# A nanobody interface on a YfcL family protein

The starting design is a 120-residue nanobody set against a largely helical face of a YfcL family protein from Aliidiomarina. Structures and outcomes alike are computed, so the effects on binding, however reasonable, remain predictions.

Target: MSNESAVSIIAYAEQLEPVFDHAVETGSDDELFASGYLRGHFDLIVAQCDLAGEHNPEQFWAQLDAALERSKEELNPQDRAHVQNMLTRLKDAG

Starting design: QVQLQESGGGLVQPGGSLRLSCAASGSISSLSSIGWYRQTPGNQRELVATIRRRSSPYYADSLKGRFTISRENAENTVYLQMNSLKPEDTAIYYCKYLDLLGGVGFETYWGQGTQVTVSS

This is the structural model for those sequences.
């Protein structure tokens, strides 16, 4: 991919893969659960942004935050915290 | 596709006990979260308890000490032991399975529900 792909949301999302990879390789069961759960929302929002032509990372993060807020009641408070920790790690890498 | 079947509901007097079962068909990921929710008419489903492999079970604060969730290894079955039942525990109880799709996402499956009625 050229420098142009570094601007697309797909290329942006690909740069974050090592964060998920690290959790899979070294994470506790709580981290593995949180990583898989977060990855599901992450991949969906990437696909939605790409389909809509939205490649601005700020909009991507806002949509991801909104999706996690809408779904938070499906998790117990402890798992919500694990997901938030994983989200923070993801945002720090982006 | 995973299908969930709840059983063990029924009519019981206050102070009594019931044991709910949730049997899942198909393969279950070892990292999946399984839980019980309950719903009364006109209200949203309320989280009761959840269990994951190698994690402490979670219980809603209002139910602490009266309910116990457990999971049999090799069996696709999760249980909710409900003791010291009160009329306020009357509800339809649903099990929910949150399955991690090999690390690339998740699916949510709900059972059809089993009625628990606590009345004198």
């Amino acid at each position: 991919m050229s420098n142009e792909s570094a601007v697309s949301i797909i290329a942006y999302a690909e740069q974050l893969e090592p964060v998920f990879d690290h959790a899979v390789e070294t994470g506790s069961d709580d981290e593995l659960f949180a990583s898989g759960y977060l990855r599901g929302h992450f991949d969906l929002i990437v696909a939605q942004c790409d389909l809509a032509g939205e490649h601005n990372p700020e909009q991507f993060w806002a949509q991801l935050d909104a999706a996690l807020e809408r779904s938070k009641e499906e998790l117990n408070p402890q798992d919500r915290a694990h997901v938030q920790n994983m989200l923070t790690r993801l945002k720090d890498a982006g | 596709q995973v299908q969930l079947q709840e059983s063990g509901g029924g009519l019981v007097q206050p102070g009594g006990s019931l044991r709910l079962s949730c049997a899942a068909s198909g393969s279950i990921s070892s990292l999946s979260s399984i839980g019980w929710y309950r719903q009364t008419p006109g209200n949203q489903r309320e989280l009761v308890a959840t269990i994951r492999r190698r994690s402490s079970p979670y219980y809603a604060d209002s139910l602490k000490g009266r309910f116990t969730i457990s999971r049999e290894n090799a069996e696709n079955t999760v249980y909710l032991q409900m003791n010291s039942l009160k009329p306020e525990d009357t509800a339809i109880y649903y099990c929910k399975y949150l399955d991690l799709l090999g690390g690339v996402g998740f699916e949510t499956y709900w059972g059809q529900g089993t009625q628990v009625t606590v009345s004198s």

Residues are numbered sequentially along each chain, without an antibody scheme. In CDR1, Leu31 and Ser33 rest on the target's Leu32 and Phe33. CDR2 meets an acidic patch, where Arg52 pairs with target Asp30 and Asp79, and Arg54 with Asp29, while the binder's Thr50 and Tyr58 engage the loop at target Asn76. CDR3 lays Leu98, Leu100 and Phe106 along the target helix from Phe33 to His41, and several polar binder side chains hydrogen-bond to target Glu74. Each mutant is built from, and compared with, the best design so far, called the incumbent.

## CDR2 and its neighbouring loops

With glutamine in place of Ser56, the modelled interface is essentially unchanged. This CDR2 serine only grazes target Gln78, and the longer amide finds no lasting partner. The starting design remains the incumbent.

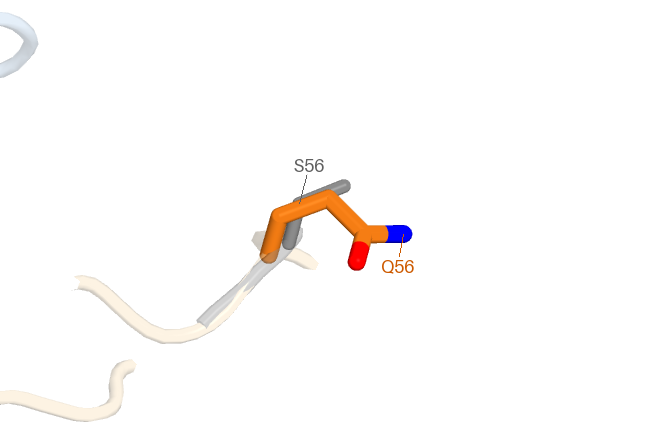
Glutamine in place of Ser56, with no target residue near enough to draw; close-ups show old side chains in gray, new ones in orange and target residues in blue. Dashes in these pictures mark polar contacts in a single prediction; a bond that most other predictions lack is treated as absent in the text.

Lysine in place of Leu31, tyrosine in place of Arg52, isoleucine in place of Leu100 and tryptophan in place of Phe106 together bring a large predicted loss. The model cannot place this mutant reliably. Removing the charge that pairs with target Asp30 and Asp79 is one plausible cause, but the edits cannot be separated.

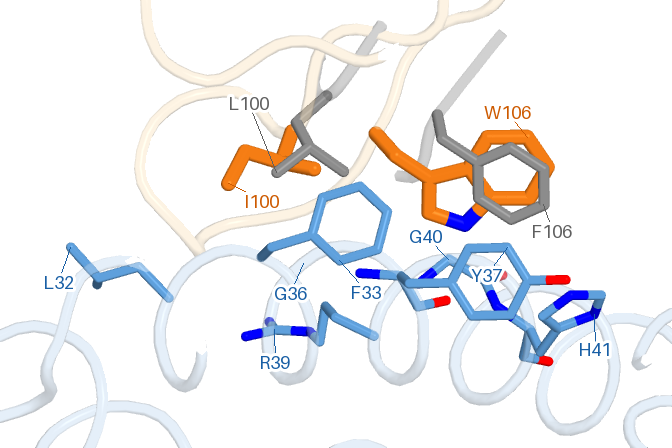
Tryptophan in place of Phe106 and isoleucine in place of Leu100, with target Phe33, Gly36, Tyr37 and His41.

The next mutant has tryptophan in place of Leu31, leucine in place of Arg54, proline in place of Gly103 and arginine in place of Gly105, and it is less likely to bind, by the model. Its position is again uncertain. Leucine cannot keep the salt bridge to target Asp29, and replacing two glycines beside the target helix may constrain CDR3.

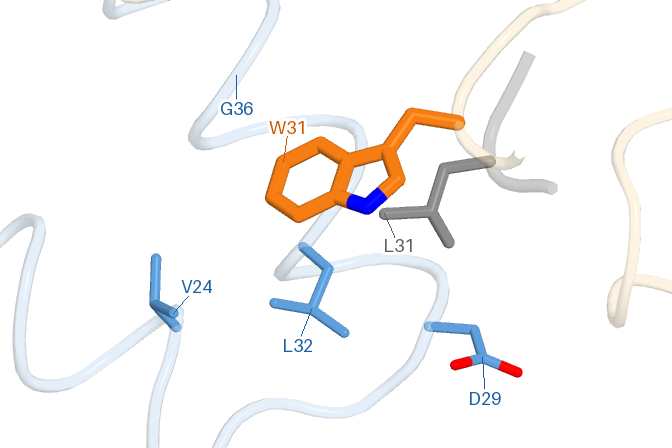
Tryptophan in place of Leu31, with target Val24, Asp29, Leu32 and Gly36.

Asparagine in place of Ser55 makes little predicted difference. A faint contact with target Asp30 disappears. Elsewhere, new hydrogen bonds from the binder's Tyr58 and Gly103 backbone may offset contacts lost at target Phe33, Glu74 and Asn76. The incumbent stands.

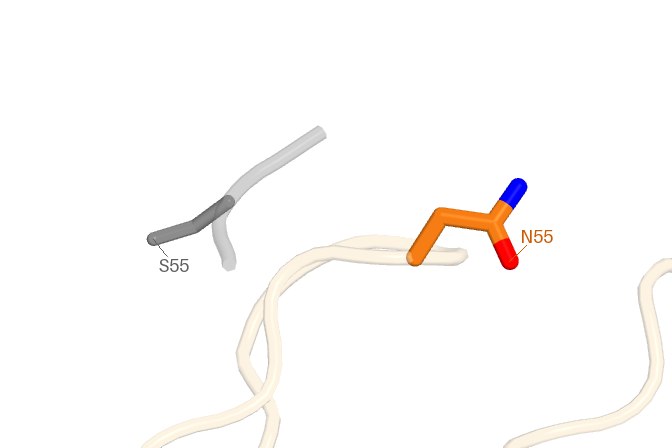
Asparagine in place of Ser55, with the old binder laid onto the new pose and no target residue near enough to draw.

## The helical face and the acidic patch

With isoleucine in place of Leu100, the modelled interface improves greatly. The new side chain keeps leucine's contacts with target Phe33 and Gly36 and also reaches Tyr37, although the binder's Lys96 loses its hydrogen bond to the Glu74 backbone. A helical glycine leaves a shallow hollow, which isoleucine's branching near the backbone probably suits better. This mutant becomes the incumbent.

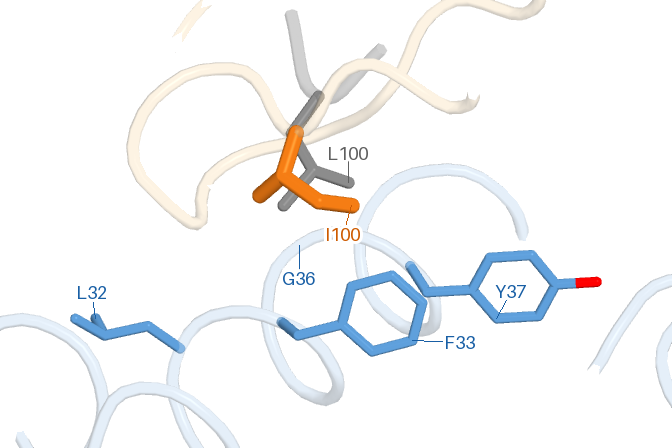
Isoleucine in place of Leu100, with target Leu32, Phe33, Gly36 and Tyr37.

Arginine in place of Asp99 gives a predicted loss and is set aside. Neither side chain at this CDR3 position holds on to the target, so the contacts offer no explanation.

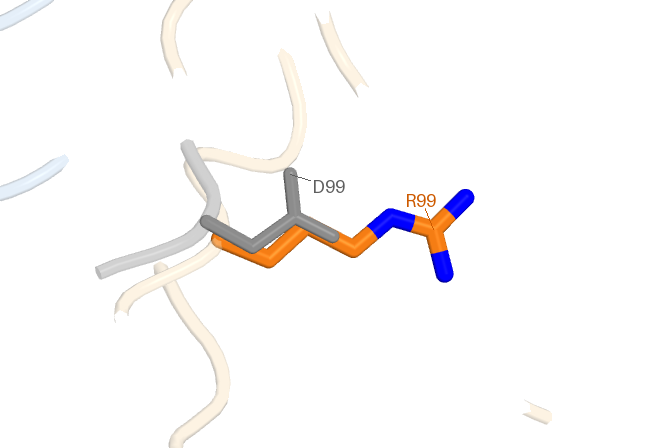
Arginine in place of Asp99, with no target residue near enough to draw.

With leucine in place of Arg52 and serine in place of Phe106, the modelled interface deteriorates sharply. No dependable pose emerges. Leucine cannot pair with the target's aspartates, and serine is too small to cover target Tyr37, Gly40 and His41 as the ring does. Either could account for the result.

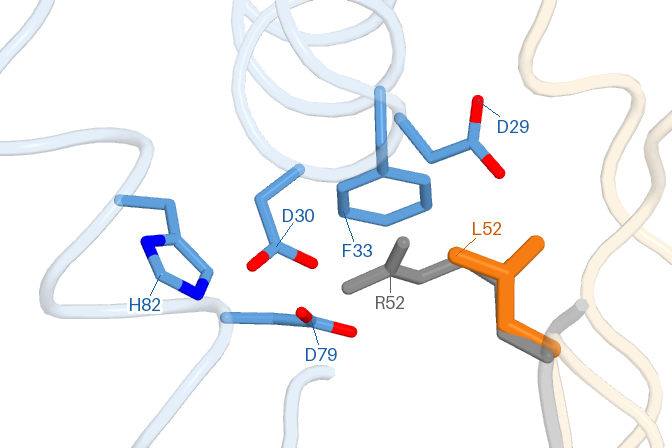
Leucine in place of Arg52, laid onto the earlier design's pose, with target Asp30, Phe33 and Asp79.

## CDR1 and the rim of the site

Valine in place of Leu31 and leucine in place of Ser33 yield a predicted gain, and both are carried forward. Valine keeps target Leu32 and adds Asp29, while leucine offers target Phe33 a hydrophobic neighbour where there was a small polar one. The pair may fit this surface better, even though the binder's Leu98 leaves Phe33 and Ile100 leaves Tyr37.

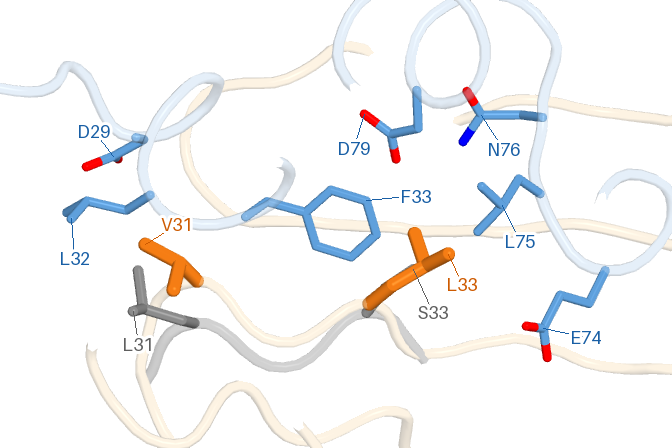
Valine in place of Leu31 and leucine in place of Ser33, with target Asp29, Leu32 and Phe33.

A mutant with lysine in place of Arg54, phenylalanine in place of Ile100, serine in place of Gly105 and leucine in place of Phe106 is much less likely to bind, by the model. Lysine touches target Asp29 without a salt bridge, phenylalanine loses target Phe33, and leucine retains only target Gly40. Serine makes no stable contact, and the binder's Val31 comes away too, suggesting a general loosening.

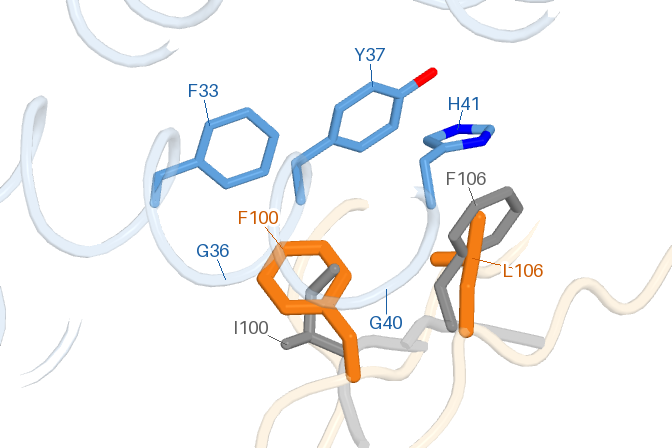
Leucine in place of Phe106 and phenylalanine in place of Ile100, with the old binder laid onto the new pose, beside target Phe33, Tyr37 and His41.

With serine in place of Arg53, tryptophan in place of Tyr58, arginine in place of Asp99 and isoleucine in place of Gly102, the modelled interface improves, and all four edits enter the incumbent. Isoleucine reaches target Val24 and Leu32, extending the hydrophobic contact, while tryptophan takes over the packing on target Asn76 and Pro77. The binder's Arg52 nestles against its aspartates, and Ile100 regains target Tyr37. These changes apparently outweigh the loss of salt bridges from binder positions 53 and 54 to target Asp29. Arg99, unfavorable alone earlier, still has no partner and may simply be a passenger.

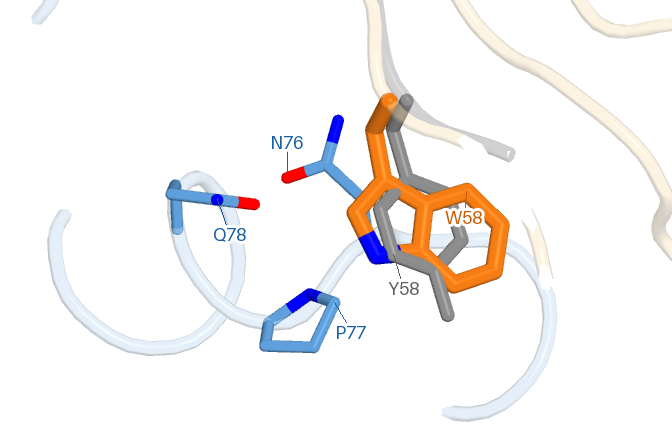
Tryptophan in place of Tyr58, with target Asn76, Pro77 and Gln78.

Methionine in place of Ile100 and tryptophan in place of Gly103 produce a large predicted loss. Tryptophan finds target Asp21 and Val24, but methionine misses target Tyr37, and the binder's Ile102 slips off Leu32. New contact at the rim seems a poor exchange for a close fit on the helix.

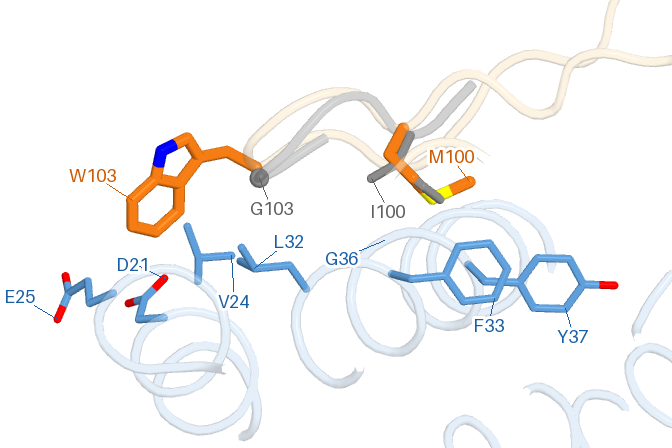
Methionine in place of Ile100 and tryptophan in place of Gly103, with target Asp21, Val24, Phe33 and Tyr37.

## Around target Phe33, Glu74 and Asp79

Lysine in place of Arg52 makes the design less likely to bind, by the model. It keeps the salt bridges to target Asp30 and Asp79 and the contact with Phe33, but no longer packs against the aspartates. Charge alone thus seems insufficient, and arginine's broad, flat guanidinium group probably fills the site better.

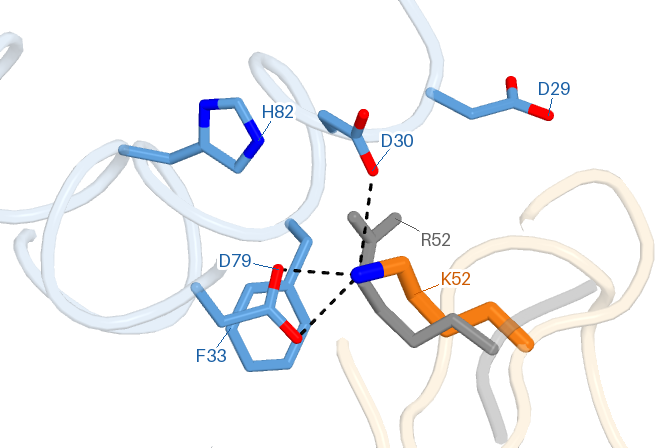
Lysine in place of Arg52, with target Asp30, Phe33 and Asp79.

Proline in place of Val31 and glutamine in place of Leu98 lead to a steep predicted loss. Proline keeps target Leu32 but gives up Asp29. Glutamine hydrogen-bonds to target Glu74, yet puts a polar group against the rings of Phe33 and Tyr37, which may be costly. The binder's Arg52, Ile100 and Ile102 each lose some packing as well.

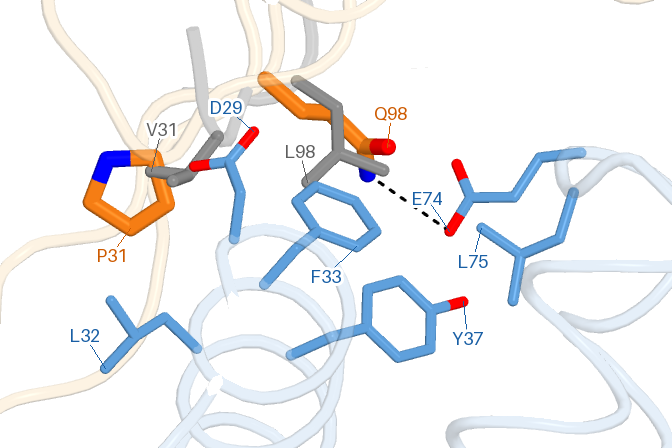
Glutamine in place of Leu98 and proline in place of Val31, with target Leu32, Phe33, Tyr37 and Glu74.

With threonine in place of Ser30, lysine in place of Leu33, phenylalanine in place of Leu98 and methionine in place of Gly105, the modelled interface deteriorates markedly. Threonine and methionine find no lasting contacts, and phenylalanine shifts from target Glu74 to Phe33. Lysine forms a salt bridge with target Asp79, but may compete there with the binder's Arg52, which loses its packing on both aspartates.

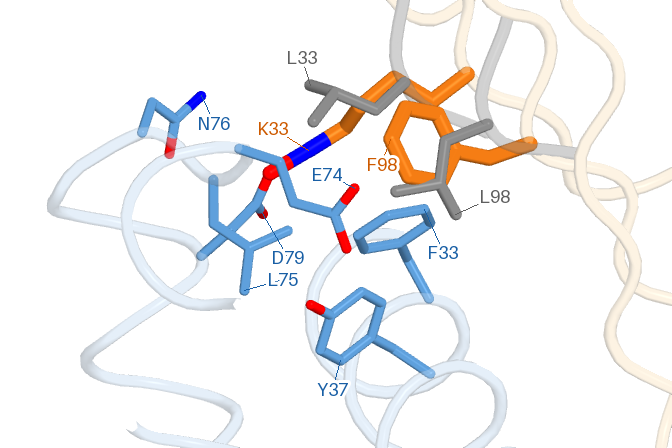
Phenylalanine in place of Leu98 and lysine in place of Leu33, with target Phe33, Tyr37, Glu74 and Asp79.

Glutamine in place of Leu33, arginine in place of Lys96, tyrosine in place of Ile102 and tyrosine in place of Phe106 amount to a large predicted loss. Arginine keeps lysine's salt bridge to target Glu74, and new hydrogen bonds run from glutamine to target Asp79 and from Tyr106 to target His41. However, glutamine abandons target Phe33 and Tyr102 loses target Val24. The polar gains apparently fail to repay the lost hydrophobic packing.

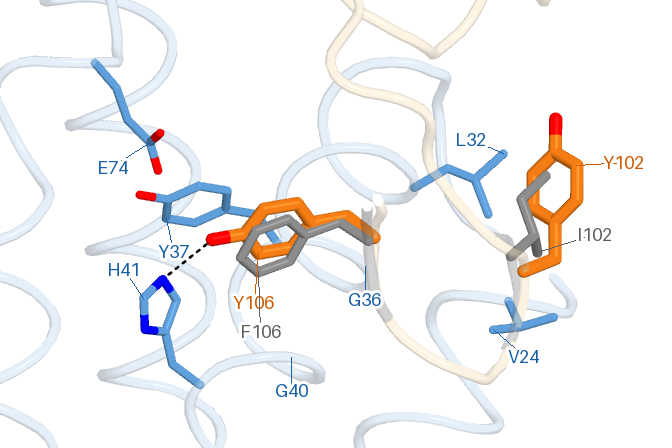
Tyrosine in place of Phe106 and of Ile102, with target Val24, Leu32, Tyr37 and His41.

With glutamate in place of Val31, glycine in place of Thr50, tyrosine in place of Arg52 and serine in place of Gly105, the mutant is far less likely to bind, by the model. It cannot be positioned with confidence. The edits remove the side chains that bond to target Asn76, Asp30 and Asp79 and bring a negative charge near Asp29, any of which could contribute.

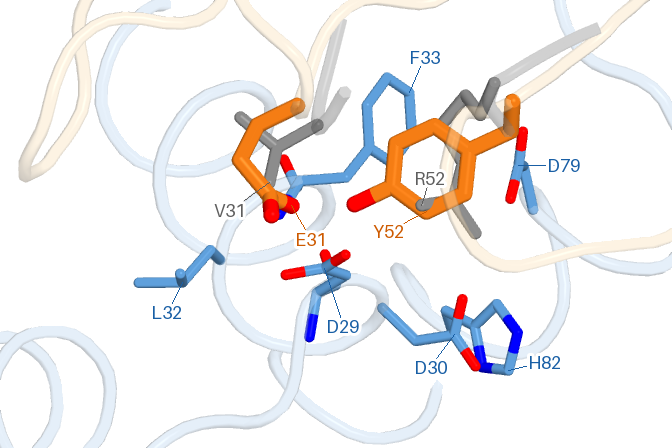
Tyrosine in place of Arg52 and glutamate in place of Val31, laid onto the earlier design's pose, with target Asp29, Asp30 and Asp79.

## The interface as a whole

The best design is the remaining incumbent, which differs from the start by Val31, Leu33, Ser53, Trp58, Arg99, Ile100 and Ile102. Its interface is confidently modelled and represents a large predicted gain.

Final design: QVQLQESGGGLVQPGGSLRLSCAASGSISSVSLIGWYRQTPGNQRELVATIRSRSSPWYADSLKGRFTISRENAENTVYLQMNSLKPEDTAIYYCKYLRILIGVGFETYWGQGTQVTVSS

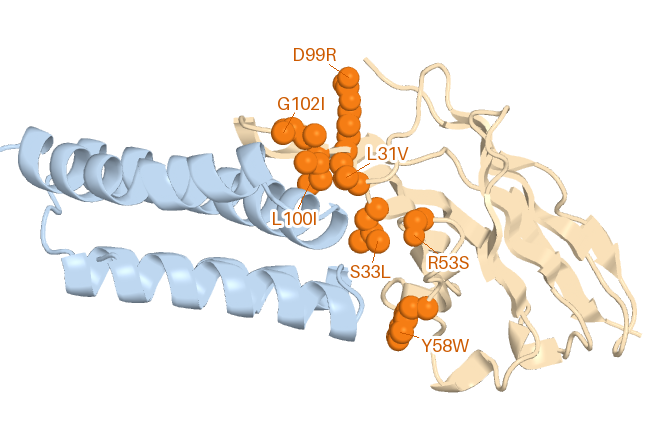
The final complex, with the target in pale blue, the binder in pale orange and side chains that differ from the start as orange spheres.

The predictions favor hydrophobic cover of the target from Val24 to His41, flanked by positive charges. The clearest preferences, each isolated by a single edit, are isoleucine at binder position 100, over target Phe33, Gly36 and Tyr37, and arginine at 52, between target Asp30 and Asp79. Evidence from combined edits supports aliphatic side chains at binder positions 31, 33, 98 and 102, and phenylalanine at 106 across target Gly40 and His41. The best design also holds the target's Asn76 loop with Thr50 and an aromatic ring at 58, and pairs Lys96 with target Glu74. The predictions weigh against replacing Arg52, crowding the glycines at binder positions 103 and 105, or trading hydrophobic fit for extra hydrogen bonds and salt bridges.